Scientist: The target is a response regulator from Pseudomonas: MTDLVPASATSPPNVLIVEDESMIRELLTLYLEDWGACVTAVASADEGRDEILSRNWSLLLSDVQTPGVLNGVDLAWITSQQKPQTRIIVMSGYYEFAGRVLPEGAVFLPKPWPLTRLNEIITGELAKAVKVECTLAK

The starting antibody Fv, numbered sequentially along each chain, is: VH: QVQLVQSGAEVKKPGASVKVSCKAFGYTFTGYKIHWVRQAPGQGLEWVGWIFPGDGATNYAQKFQGRVTMTRDTSISTAYMELSRLRSDDTAVYYCARFDIAYGRFDIWGQGTMVTVSS VL: DIQMTQSPSSVSASVGDRVTIACRASESIKKNLNWYQQRPGKAPQLLIYAADKLQSGVPSRFSGSGSGTDFTLTINSLQPEDFATYYCQQVYKYPLTFGGGTKLEIK

Co-folded model of the target and the binder:
């Protein structure tokens, strides 16, 4: 069998997930991989900062409350300043976000979010995103 | 060119309050946290808390909770720290410092403001 | 709270000497450790961040090492301007905490 899928110039979007609950983190990873994204998932905004600084991303999807000295709002500001092309979605309970300001262009996604709402937001943001090459090496 | 310039020295009596200012130059004030750190004479450094000028959010060390208030005026790129119910052990140099959250460091410090609390 | 212990509390040395200063955290802070220099009457200045990364504009005779709980600042070939107090600081958990300082004096 010599028929192979031709090499494509398109790269899947490179997505960073920051979520401290492992079951939610796994759900989001599987959902975005089924969507066609390359996914990196970490448990804290501190780890998320390290990932943001190390390479380029199409999308950051971050919870606000995570362990450590950084939260998801901090990470959104780091990302907007260091990687201005990265699309940013911040997930939070309504009361926990009240009074906070996100960088221009970042999207707030209130919890609880049904998967249809999550899909709408992610699809909309990825349609705006600059494609960022993702490395699929194992 | 990036700098923080603080208000001048203060002498206060016990029970009074003091408000120290920290004016930012040469960078986007609303995009970086300002931390406050104090140093009693001949002593080390003690973290007081931070403010984020972008939305006014604060985080205070437990030791200062209830006595410290941090505010800012974005129209003049100035952060403030107010410490109330002063006592003699609040005598210290108070520094403001920009915290570079991307790299986890205090990269720019104000010159310090001496606050003396004496009877 | 994470306690930061520096040693020695003071050291006398001559220009050209090599000096090492130790800093120990009461629990692992990974590489979330900074070093500051403070001259008398001046604000602290950043030397090293992330345990071993040299801040822009800092001379290469300064170096940092360590991870976890044990960290070292090394100054090779001391210069007259290096006589100051040095502080370590953790940026891993609130409250942010500093070591007690190490005063480096001219012999």
């Amino acid at each position: 069998m010599t028929d192979l899928v031709p090499a494509s110039a398109t790269s899947p979007p490179n997505v960073l997930i920051v979520e401290d609950e492992s079951m939610i983190r796994e759900l989001l990873t599987l959902y975005l991989e089924d969507w066609g994204a390359c996914v990196t998932a970490v448990a804290s905004a501190d780890e998320g900062r390290d990932e943001i600084l190390s390479r380029n991303w199409s999308l950051l999807l971050s919870d606000v409350q995570t362990p450590g000295v950084l939260n998801g709002v901090d990470l959104a500001w780091i990302t907007s300043q260091q990687k201005p092309q990265t699309r940013i979605i911040v997930m939070s309970g309504y009361y926990e976000f009240a009074g906070r300001v996100l960088p221009e262009g970042a999207v707030f996604l209130p919890k609880p979010w049904p998967l249809t709402r999550l899909n709408e937001i992610i699809t909309g943001e990825l349609a705006k995103a600059v494609k960022v090459e993702c490395t699929l090496a194992k | 060119q990036v700098q923080l310039v603080q208000s001048g020295a203060e002498v206060k009596k016990p029970g009074a309050s003091v408000k120290v200012s920290c004016k930012a130059f040469g960078y986007t004030f609303t995009g970086y946290k300002i931390h406050w750190v104090r140093q009693a004479p001949g002593q080390g450094l003690e973290w007081v808390g931070w403010i984020f000028p972008g939305d006014g959010a604060t985080n205070y060390a437990q030791k200062f909770q209830g006595r410290v208030t941090m505010t800012r005026d974005t129209s003049i790129s100035t952060a403030y720290m107010e410490l109330s119910r002063l006592r003699s052990d609040d005598t210290a140099v108070y520094y403001c410092a920009r915290f570079d959250i991307a790299y986890g460091r205090f990269d720019i410090w104000g010159q310090g403001t001496m606050v003396t609390v004496s009877s | 709270d994470i306690q930061m212990t520096q040693s020695p509390s003071s050291v006398s040395a001559s220009v050209g000497d090599r000096v090492t200063i130790a800093c120990r955290a009461s629990e692992s802070i990974k590489k979330n450790l900074n070093w500051y220099q403070q001259r008398p009457g001046k604000a602290p200045q950043l030397l090293i961040y992330a345990a071993d990364k040299l801040q822009s504009g800092v001379p290469s005779r300064f170096s940092g090492s360590g991870s976890g709980t044990d960290f070292t600042l090394t100054i090779n070939s001391l210069q007259p301007e290096d006589f100051a107090t040095y502080y370590c600081q953790q940026v891993y958990k609130y409250p942010l905490t500093f070591g007690g300082g190490t005063k480096l004096e001219i012999k």

Colleague: Nothing here is measured; all structures and effects on binding are a model's predictions.

Scientist: What does VH G104L in CDR-H3 do?

Colleague: It is predicted to be helpful and is carried forward. Glycine only grazes target Arg49, whereas leucine rests against target Arg49, Val69 and Leu70. VH Ala102 also gains a backbone hydrogen bond to that arginine. The added side chain probably covers a largely nonpolar patch that glycine leaves open.

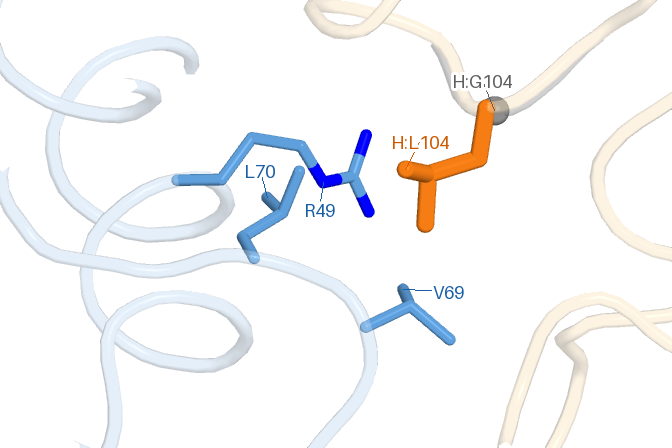
VH G104L, with the old residue in gray, the new in orange, and target Arg49, Val69 and Leu70 in blue. In every panel, a dashed line is a polar contact in that particular model; some don't hold up in repeat predictions, and the text doesn't count them.

Scientist: And VL K93F in CDR-L3?

Colleague: That ranks lower than the best design so far, and lysine stays. Lysine and phenylalanine both merely brush target Val69, so the ring finds little to cover. Elsewhere, VH Ala102 loses contact with target Ile78, but the local contacts don't explain the drop.

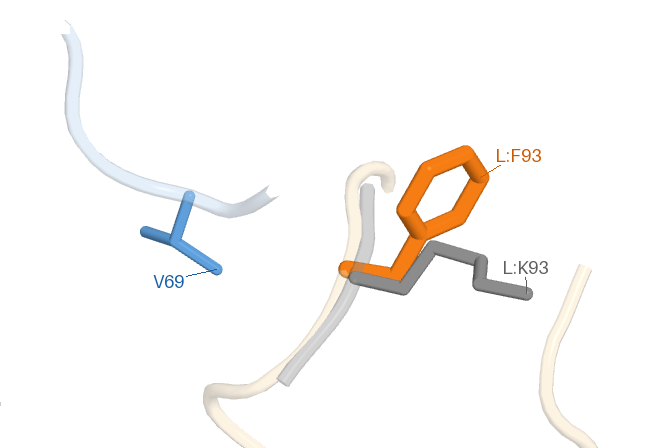
VL K93F beside target Val69.

Scientist: How does VH G31R in CDR-H1 fare?

Colleague: It outperforms the best design so far in silico and is kept. Glycine's backbone hydrogen bond to target Gln81 gives way to arginine lying against target Trp77, while VH Leu104 loses touch with target Val69. Arginine's flat, charged end suits aromatic rings, which may outweigh those losses.

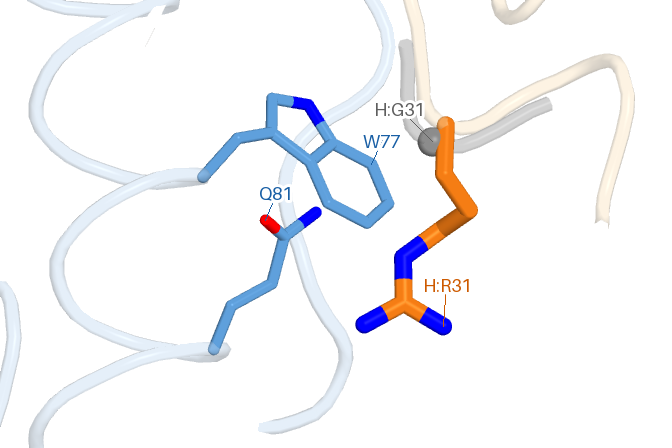
VH G31R with target Trp77 and Gln81.

Scientist: What about VH Y103H in CDR-H3?

Colleague: It is predicted to be harmless, without a gain, so tyrosine stays. Tyrosine leans on target Leu53, while the smaller histidine only skims target Arg49. VH Leu104 regains target Val69, which may compensate.

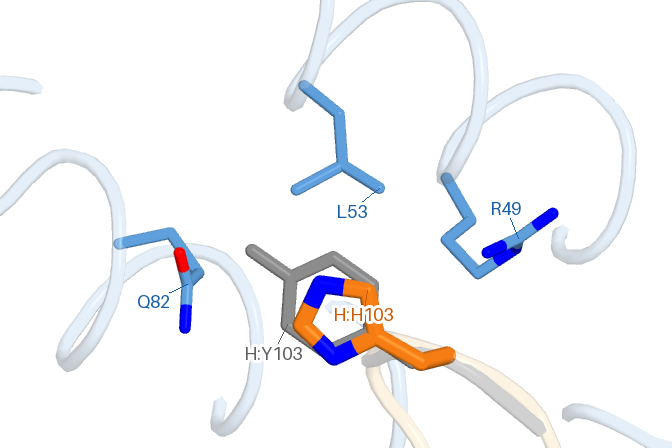
VH Y103H near target Arg49, Leu53 and Gln82.

Scientist: What happens with VH D55W in CDR-H2?

Colleague: The design scores far below the best design so far and is dropped. Aspartate nestles against target Arg100 and Val101, forming a salt bridge with the former and a hydrogen bond to the latter's backbone. Tryptophan cannot be placed reliably, so its contacts are unknown. A bulky, neutral ring presumably cannot replace that small, charged anchor.

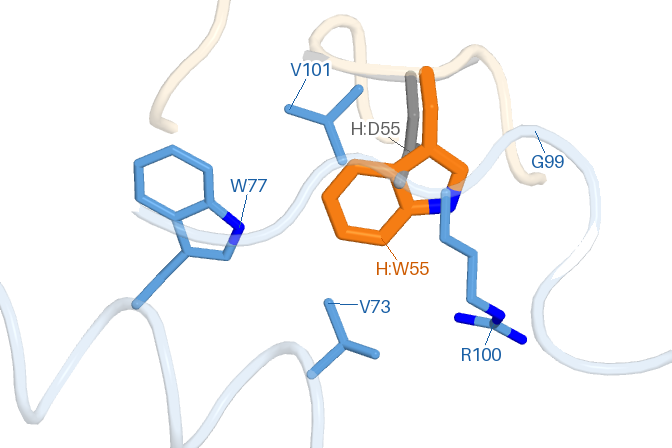
VH D55W with target residues including Trp77, Arg100 and Val101.

Scientist: Back in CDR-H3, how does VH Y103V compare?

Colleague: It ranks about level with the best design so far and is not adopted. Valine gives up target Leu53 and scarcely reaches target Arg49. VH Leu104 picks up target Val69, while VH Ala102 loses target Gln82. An aromatic ring seems dispensable here.

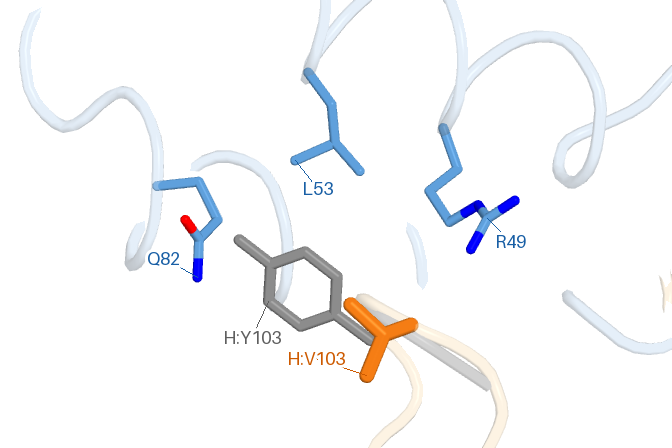
VH Y103V near target Arg49, Leu53 and Gln82.

Scientist: Suppose VH F52Y in CDR-H2 comes together with VH L104K in CDR-H3?

Colleague: The pair underperforms in silico, so neither is kept. Phenylalanine sits against target Trp77, but tyrosine makes only glancing contact with it and target Arg100. Lysine retains leucine's contact with target Leu70, trades target Arg49 for Val69, and forms a salt bridge with target Asp46. VH Ala102 loses target Gln82. Looser aromatic packing or a charge on a nonpolar patch could be responsible, but the two changes cannot be separated.

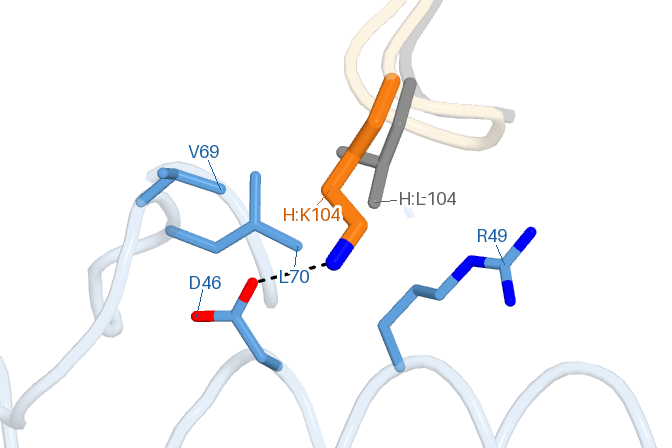
VH L104K among target Asp46, Arg49, Val69 and Leu70.

Scientist: Where does VH I101P in CDR-H3 land?

Colleague: It scores about the same as the best design so far, and isoleucine stays. Isoleucine spans target Leu70, Asp74 and Ile78, while proline reaches only the last. The wider contact apparently adds little.

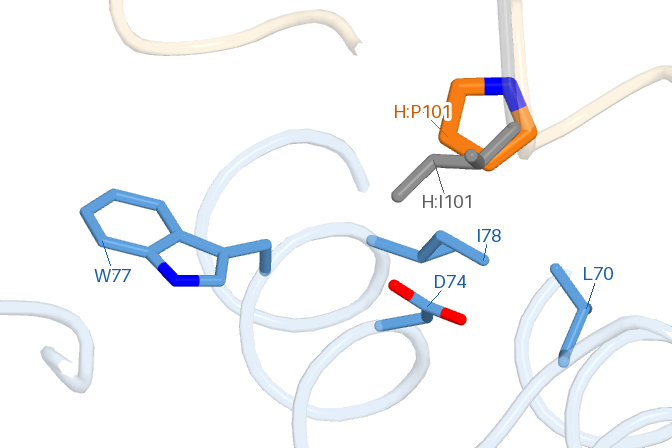
VH I101P with target Leu70, Asp74, Trp77 and Ile78.

Scientist: And VH F52D in CDR-H2?

Colleague: That change is predicted to be harmful and is dropped. The ring's contact with target Trp77 disappears, and the new aspartate sits close to target Asp74. Lost packing and repulsion between negative charges are both plausible causes. VH Leu104 also gains target Val69, and VH Ala102 loses target Gln82.

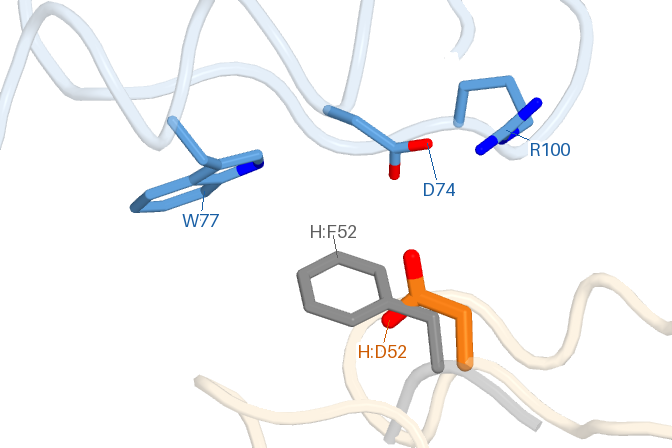
VH F52D near target Asp74, Trp77 and Arg100.

Scientist: How does VH Y103E in CDR-H3 turn out?

Colleague: It ranks about the same as the best design so far, and tyrosine stays. Glutamate exchanges tyrosine's contact with target Leu53 for a salt bridge with target Arg49. Along with histidine and valine, it suggests a tolerant position.

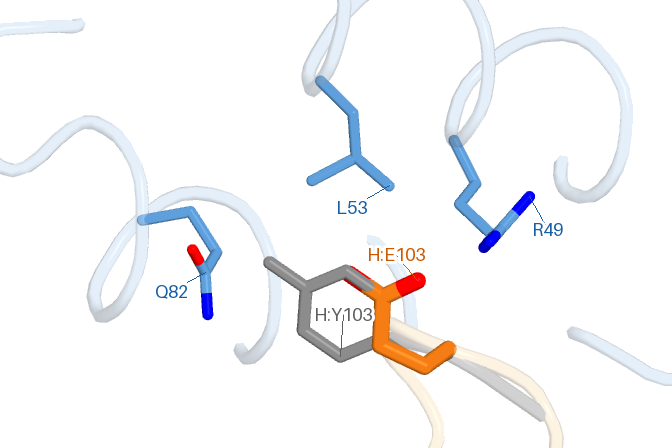
VH Y103E near target Arg49, Leu53 and Gln82.

Scientist: What comes of combining VH G54V in CDR-H2 with VH I101M in CDR-H3?

Colleague: This design ranks higher and becomes the best design so far. Glycine hardly meets target Val101, whereas the new valine settles against target Trp77. Methionine covers target Leu70, Asp74 and Ile78, just as isoleucine does. Extra nonpolar contact with the tryptophan is a reasonable explanation, though neither change appears alone, so the credit belongs to the pair.

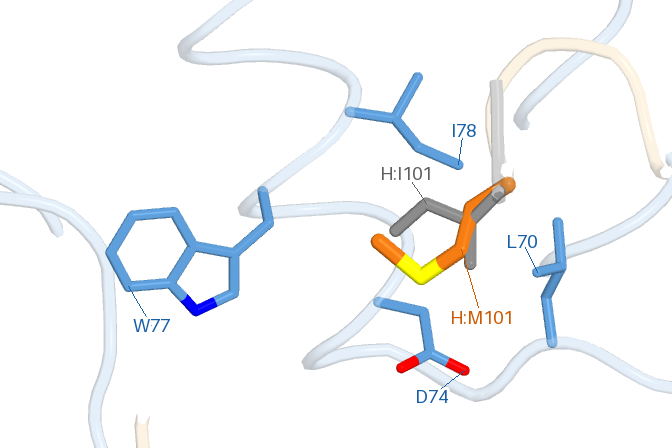
VH I101M with target Leu70, Asp74, Trp77 and Ile78.

Scientist: What does VL K93V in CDR-L3 give?

Colleague: It ties, roughly, with the best design so far in silico, so lysine remains. Valine, like lysine, is only at the fringe of target Val69, suggesting that the positive charge matters little.

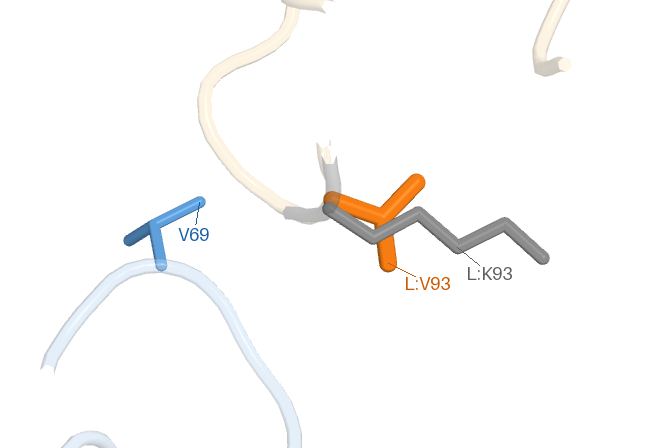
VL K93V beside target Val69.

Scientist: How about VH M101A in CDR-H3?

Colleague: The change is predicted to be harmless, though it brings no benefit and methionine stays. Alanine keeps target Ile78 but no longer reaches target Leu70 or Asp74. As with proline, those contacts seem optional.

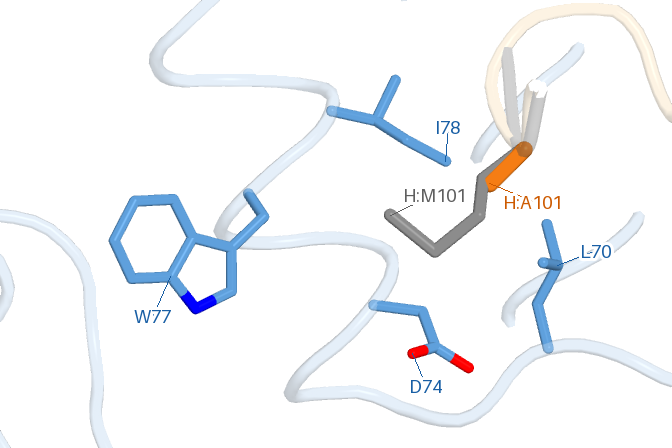
VH M101A with target Leu70, Asp74, Trp77 and Ile78.

Scientist: And VL K93N in CDR-L3?

Colleague: It scores on a par with the best design so far and is not kept. Lysine brushes target Val69, and asparagine brushes both it and target Gly68. Such light contact probably contributes little.

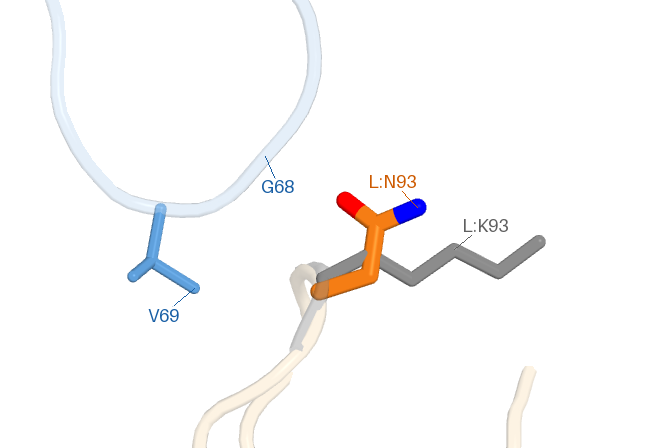
VL K93N beside target Gly68 and Val69.

Scientist: Which design is best overall?

Colleague: The one carrying VH G31R, G54V, I101M and G104L. It ranks far higher than the start, and its interface is confidently predicted. In this model, VH Arg31 lies against target Gln81 rather than Trp77.

Its sequence is: VH: QVQLVQSGAEVKKPGASVKVSCKAFGYTFTRYKIHWVRQAPGQGLEWVGWIFPVDGATNYAQKFQGRVTMTRDTSISTAYMELSRLRSDDTAVYYCARFDMAYLRFDIWGQGTMVTVSS VL: DIQMTQSPSSVSASVGDRVTIACRASESIKKNLNWYQQRPGKAPQLLIYAADKLQSGVPSRFSGSGSGTDFTLTINSLQPEDFATYYCQQVYKYPLTFGGGTKLEIK

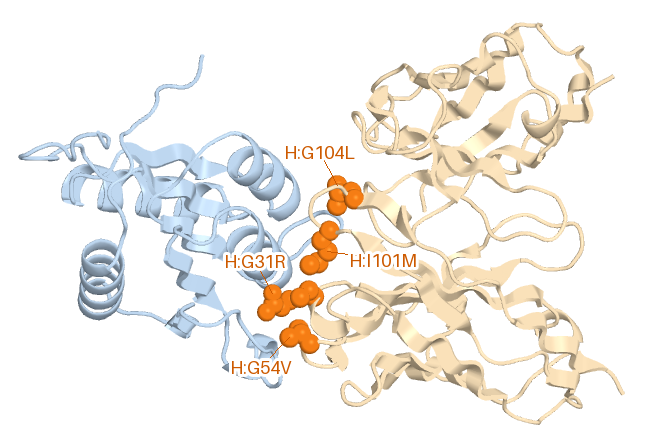
The whole final complex, with the target pale blue, the binder pale orange, and side chains that differ from the start as orange spheres.

Scientist: So what does this target want from a binder?

Colleague: The predictions favor aspartate at VH 55 facing target Arg100 and Val101, phenylalanine at VH 52 on target Trp77, leucine at VH 104 against target Arg49 and Leu70, and arginine over glycine at VH 31. Valine at VH 54 is favored as part of a pair with methionine at VH 101. VH Lys33 forms a salt bridge with target Asp74, and VL Tyr94 hydrogen bonds to the backbone of target Val69, though neither is varied.

VH 101 accepts smaller nonpolar side chains, and VH 103 accepts varied chemistry. The predictions argue against phenylalanine at VL 93, aspartate at VH 52, tyrosine at VH 52 combined with lysine at VH 104, and above all tryptophan in place of VH Asp55.